Engineer: The target is a MarR family transcriptional regulator: MADVDADYWTMADIAEHLGIKLRSVHTYRTRGDLPPEDHMIGRTPVWRPATITSWKRPGQGAGGGRPRKDASET

The starting nanobody, numbered sequentially along its chain, is: QVQLQESGGGLVQAGGSLRLSCAASGNTDNLKISGWYRQAPGKERELVASIIDVDITRYADSVKGRFTISRDNAKNTVYLQMNSLKPEDTAVYYCAAKRFTGIGVRYLRGNDADYWGQGTQVTVSS

Backbone model:
Amino acid sequence: MADVDADYWTMADIAEHLGIKLRSVHTYRTRGDLPPEDHMIGRTPVWRPATITSWKRPGQGAGGGRPRKDASET
Amino acid sequence: QVQLQESGGGLVQAGGSLRLSCAASGNTDNLKISGWYRQAPGKERELVASIIDVDITRYADSVKGRFTISRDNAKNTVYLQMNSLKPEDTAVYYCAAKRFTGIGVRYLRGNDADYWGQGTQVTVSS
């Protein structure tokens, strides 16, 4: 379980919190599905725990993930 | 394997300013979590300000608006700018640091730092 008392989480902490592989968290970030990082520590992105606990992963709730932009309808 | 050396302490009248410096030497890899503590005679050491990397800062309520912590990564040096000094700021000031490990990132708190300086005296006369 990720350290709930930490001030910030790295992607490794997010992986532990969600119970998924670090590579899967990296994939979420690469696709732009993670919330924006709250800060960078050097080259390492970090998030406040609340940013992650309030985030709904794509496909994890009713209605699914982020709406896709459709060039014909926007 | 890390040495922290404080400088910039001294005697100053109330309302004055001082800037403390903390130079790190040795193996400074990932030494990104730093802070300043102080200890007045007969009191426990208390955290005054902490910084992660260059821009994630936190202050004790007693110094907010008067003290500013900063870091120069090129010099491996952390600073504490102390303005509007009061007699109750009189203490030995200690630089402290901990490595960023990539998991469970925390400001320094309590006495959980891995490395400590020898301290520098700050005395504020009324």

Analyst: Every structure and effect here comes from a computed model of the interface, and none has been confirmed by experiment.

Engineer: What does Ile52Thr/Gly102Ala do to the nanobody?

Analyst: Predicted affinity falls sharply. In the starting design, CDR2's Ile52 rests against target Ile41, and the backbone of CDR3's Gly102 hydrogen-bonds to target Thr10. The variant has no reliable placement. Threonine may weaken the hydrophobic contact or alanine may crowd the loop, but their effects cannot be separated.

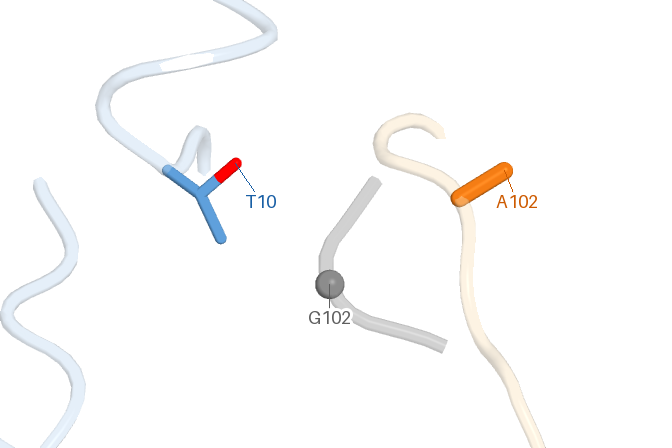
Gly102Ala near target Thr10, overlaid on the earlier design's pose, with the old side chain gray, the new one orange and target residues blue. Throughout, dashed lines are the polar contacts of just the one model drawn; only those that persist from model to model count as bonds in the text.

Engineer: And Gly104Gln, in CDR3?

Analyst: It scores level with the start, which remains the working design. Glutamine keeps the backbone hydrogen bond to target Asp13 and reaches target Val4, while binder Arg58 loses its salt bridge to target Asp7. The gain and loss may offset each other.

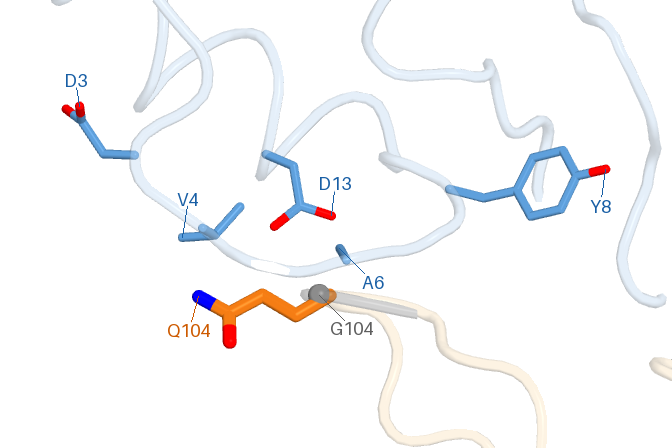
Gly104Gln with target Asp3, Val4, Ala6, Tyr8 and Asp13.

Engineer: What about Asp29Ser in CDR1?

Analyst: It is predicted to be harmless, with no benefit either. Neither residue makes lasting contact with the target, and we keep aspartate.

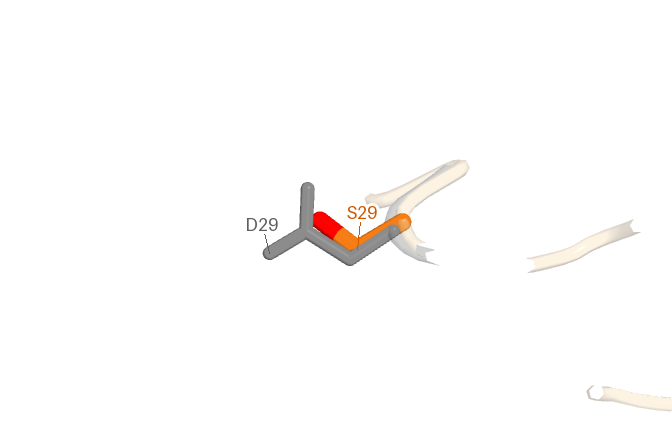
Asp29Ser, with no target residue close enough to show.

Engineer: How does Ile52Trp/Val105Thr fare?

Analyst: This design scores below the working design. Binder Ile52 and CDR3's Val105 both lie against target Ile41, with Val105 also meeting target Tyr8. The variant's position is uncertain. Either tryptophan's bulk or threonine's polarity could disturb this hydrophobic cluster.

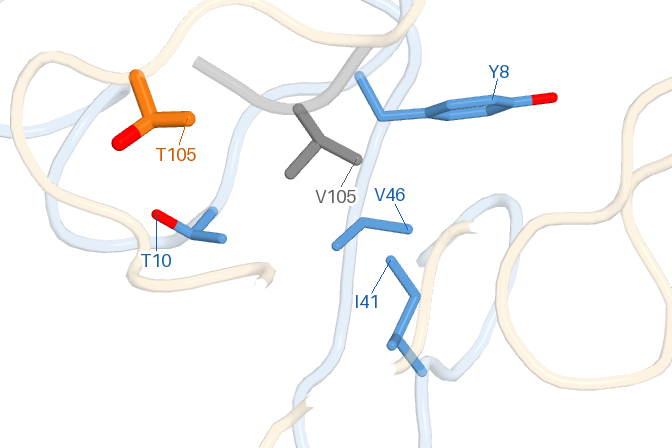
Val105Thr overlaid on the earlier design's pose, with target Tyr8, Thr10, Ile41 and Val46.

Engineer: What happens with Phe100Met?

Analyst: It is predicted to diminish binding. This CDR3 phenylalanine sits against target Thr10, Ile41 and Thr44, and with methionine the model cannot settle on an arrangement. A flexible chain probably covers that surface less well than a flat, rigid ring.

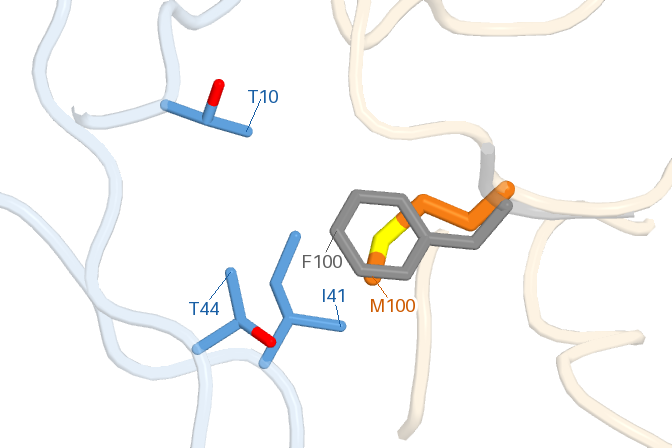
Phe100Met with target Thr10, Ile41 and Thr44.

Engineer: And Ile103Met, further along CDR3?

Analyst: Predicted affinity holds steady, so isoleucine stays. It only grazes target Thr10, Ala12 and Asp13. Methionine does the same and also brushes target Glu16, apparently too lightly to matter.

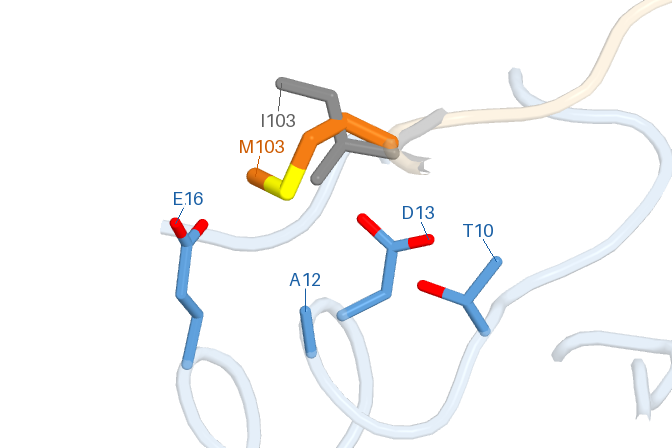
Ile103Met with target Thr10, Ala12, Asp13 and Glu16.

Engineer: What comes of Arg58Lys/Gly104Ser?

Analyst: The pair is predicted to boost binding and becomes the working design. In CDR2, Lys58 gives up arginine's salt bridge to target Asp7 and finds no regular partner. Ser104 retains the backbone bond to target Asp13 and adds contact with target Asp3. That contact could explain the gain, but neither substitution appears alone.

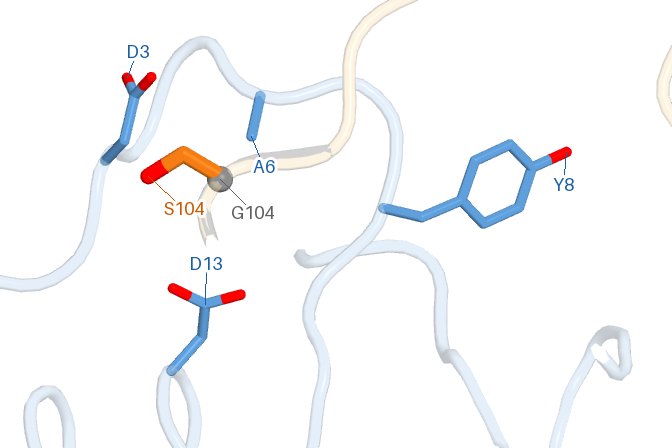
Gly104Ser with target Asp3, Ala6, Tyr8 and Asp13.

Engineer: On that background, what does Ile103Glu do?

Analyst: It is predicted to be harmful. Isoleucine's light contacts with target Thr10, Ala12 and Asp13 give way to an unresolved interface. Since methionine is tolerated, charge is a likely cause: glutamate would sit near the negative Asp13.

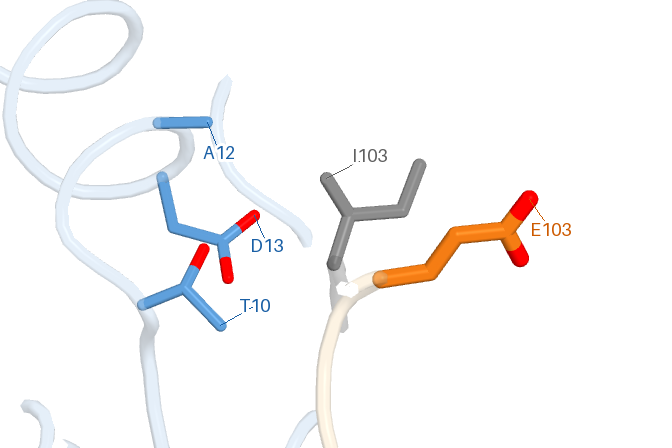
Ile103Glu with target Thr10, Ala12 and Asp13.

Engineer: How about Phe100Tyr?

Analyst: It scores far below the working design. Tyrosine adds only a hydroxyl to the ring lying against target Thr10, Ile41 and Thr44, yet the complex is no longer modelled reliably. The site may lack room for that group, or a partner to hydrogen-bond with it.

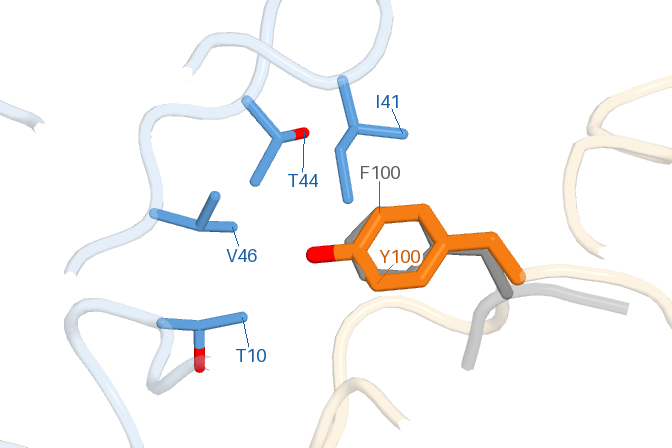
Phe100Tyr with target Thr10, Ile41, Thr44 and Val46.

Engineer: And Phe100Met, now alongside Lys58 and Ser104?

Analyst: Predicted affinity falls steeply. The ring's contacts with target Thr10, Ile41 and Thr44 again have no dependable replacement. Together with tyrosine, this suggests the site needs both phenylalanine's shape and its nonpolar character.

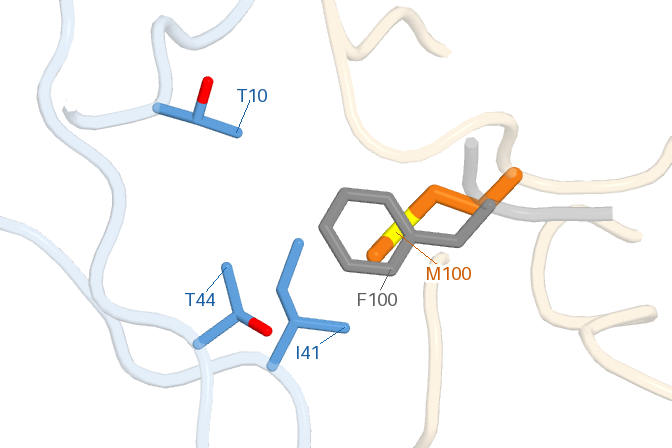
Phe100Met with target Thr10, Ile41 and Thr44.

Engineer: What does Val105Leu change?

Analyst: It is predicted to diminish binding. Leucine preserves valine's backbone pairing with target Asp7 and Tyr8 and its side-chain contacts with Tyr8 and Ile41, and even reaches target Val46. However, binder Ile52 loses touch with Ile41, so the larger side chain may gain its contact at a neighbor's expense.

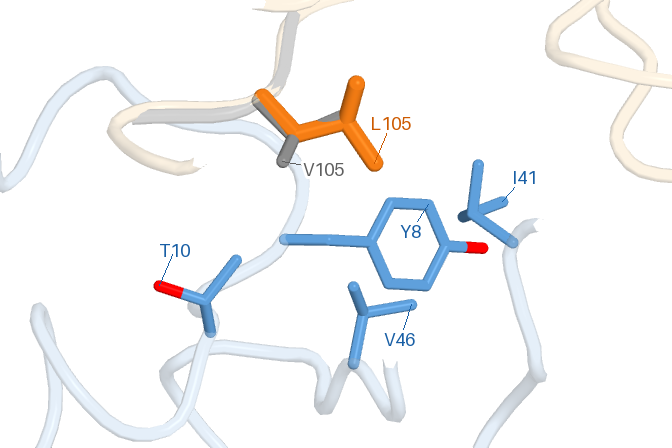
Val105Leu with target Tyr8, Thr10, Ile41 and Val46.

Engineer: What is the effect of Gly102Ser?

Analyst: The design scores below the working design. The backbone bond to target Thr10 survives, and binder Arg109 gains a hydrogen bond to the backbone of target Asp5. But binder Phe100 loses contact with Thr10, and binder Val105 with target Ile41. A side chain here seems to shift the loop away from its hydrophobic contacts.

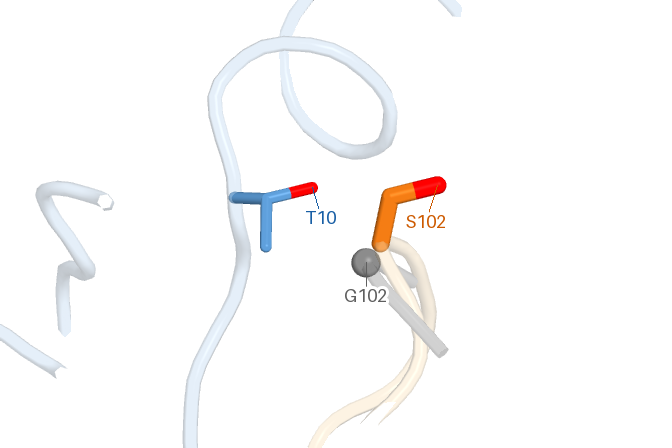
Gly102Ser with target Thr10.

Engineer: And Gly102Asp/Tyr107Pro?

Analyst: Together they are predicted to be very harmful. Binder Gly102 bonds to target Thr10, while CDR3's Tyr107 lies against target Asp7 and Tyr8 and hydrogen-bonds to Asp7 through its backbone. No clear binding mode remains. Proline lacks both the aromatic ring and a backbone NH, and aspartate brings bulk and negative charge near an acidic surface, so either could be responsible.

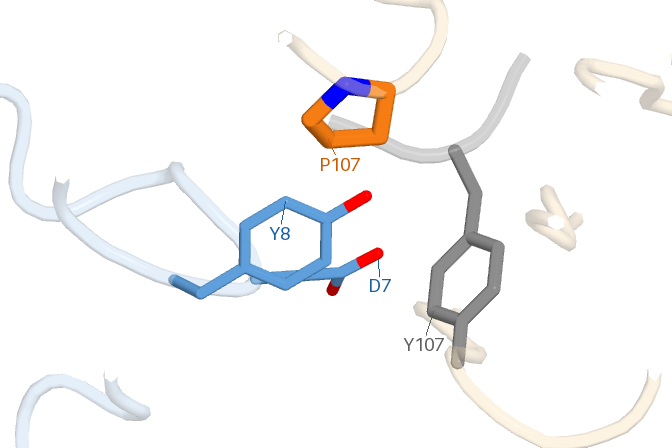
Tyr107Pro with target Asp7 and Tyr8.

Engineer: How does Arg106Ala compare?

Analyst: Predicted affinity falls. This CDR3 arginine forms a salt bridge with target Asp3 and leans on target Asp5, whereas the alanine design cannot be placed with certainty. Losing a positive charge beside this acidic loop is a plausible reason.

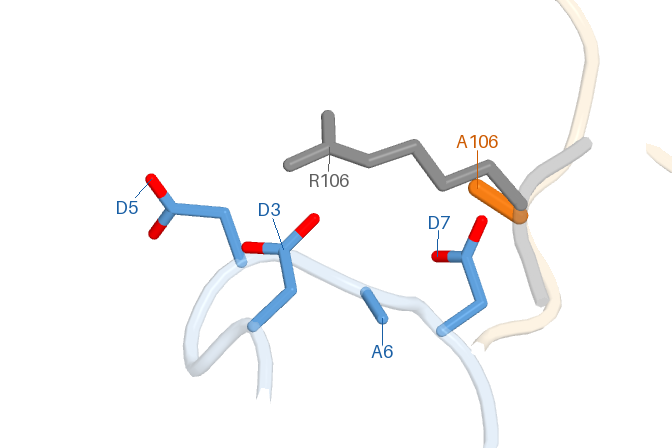
Arg106Ala with target Asp3, Asp5, Ala6 and Asp7.

Engineer: What about Arg109Leu, also in CDR3?

Analyst: It is predicted to diminish binding. Arginine's salt bridge to target Asp7 disappears, and leucine stays out of regular contact. Binder Ser104 also trades its contact with target Asp3 for another hydrogen bond to target Asp13. With Arg58 already replaced, Asp7 probably depends on Arg109 for a countercharge.

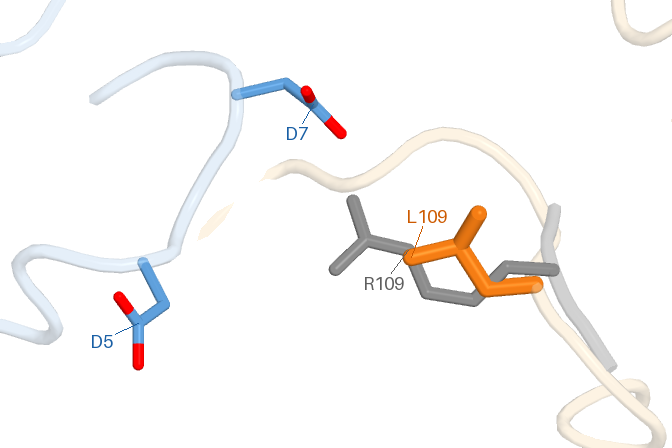
Arg109Leu with target Asp5 and Asp7.

Engineer: And Arg106Lys?

Analyst: Predicted affinity rises, making this the working design. Lysine keeps the salt bridge to target Asp3 and rests against target Ala6 instead of Asp5, while binder Ser104 gains a hydrogen bond to Asp3. The slimmer side chain may supply the charge that alanine lacks while letting serine share that aspartate.

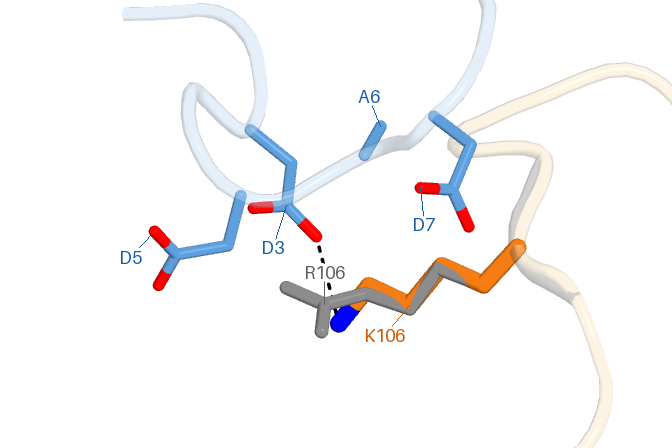
Arg106Lys with target Asp3, Asp5, Ala6 and Asp7.

Engineer: What does Asp29Ser do in this setting?

Analyst: Predicted binding is essentially unchanged, so it is not carried forward. As before, neither side chain engages the target consistently.

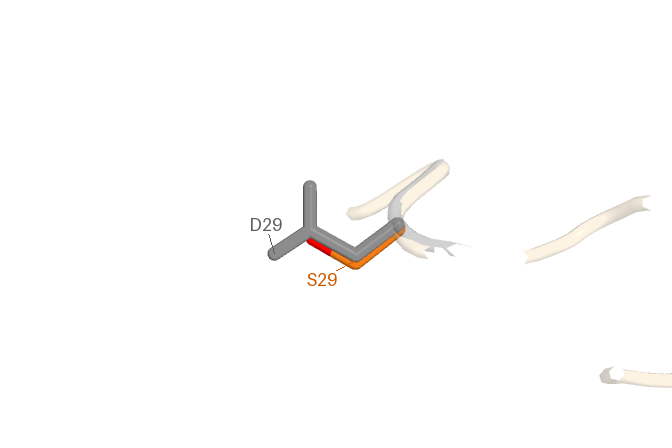
Asp29Ser, with no target residue within drawing range.

Engineer: How does Ile56Met in CDR2 turn out?

Analyst: It is predicted to be helpful and joins the working design. Methionine meets the same target residues as isoleucine, Tyr8, His39 and Ile41, and binder Arg109 gains a hydrogen bond to the backbone of target Asp5. The unbranched chain may fit the patch more easily, though the contacts do not establish why.

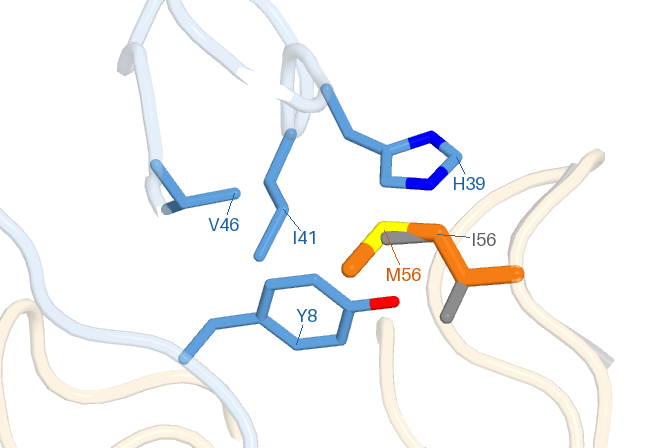
Ile56Met with target Tyr8, His39, Ile41 and Val46.

Engineer: Which design is best overall?

Analyst: The one carrying Ile56Met/Arg58Lys/Gly104Ser/Arg106Lys scores far above the start and has a confidently modelled interface. Its sequence is: QVQLQESGGGLVQAGGSLRLSCAASGNTDNLKISGWYRQAPGKERELVASIIDVDMTKYADSVKGRFTISRDNAKNTVYLQMNSLKPEDTAVYYCAAKRFTGISVKYLRGNDADYWGQGTQVTVSS

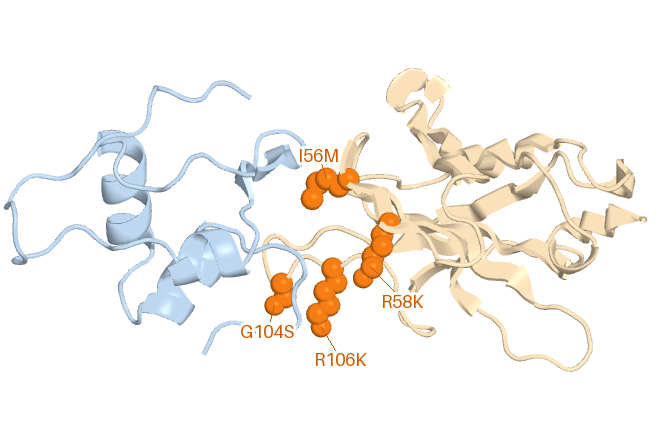
The whole final complex, with the target pale blue, the binder pale orange and side chains that differ from the start as orange spheres.

Engineer: So what does this target want from a binder?

Analyst: The predictions favor a closely fitted hydrophobic cluster around target Ile41, on a strand, and nearby Tyr8. On the binder, that means phenylalanine at 100, compact valine at 105 and flexible methionine at 56. Binder Lys32 and Ile52 also touch Ile41, although Ile52 is only ever changed in pairs and Lys32 not at all.

They also favor positive side chains facing the target's acidic N-terminal loop: lysine at 106 for Asp3 and arginine at 109 for Asp7. Small, polar Ser104 adds a hydrogen bond to Asp3. CDR3's backbone carries much of the rest, with Gly102 bonding to target Thr10, Ser104 to Asp13, Val105 to Asp7 and Tyr8, and Tyr107 to Asp7.

The predictions argue against adding a side chain at binder position 102, putting methionine or tyrosine at 100, enlarging 105, placing a negative charge at 103, or removing the positive charge at 106 or 109.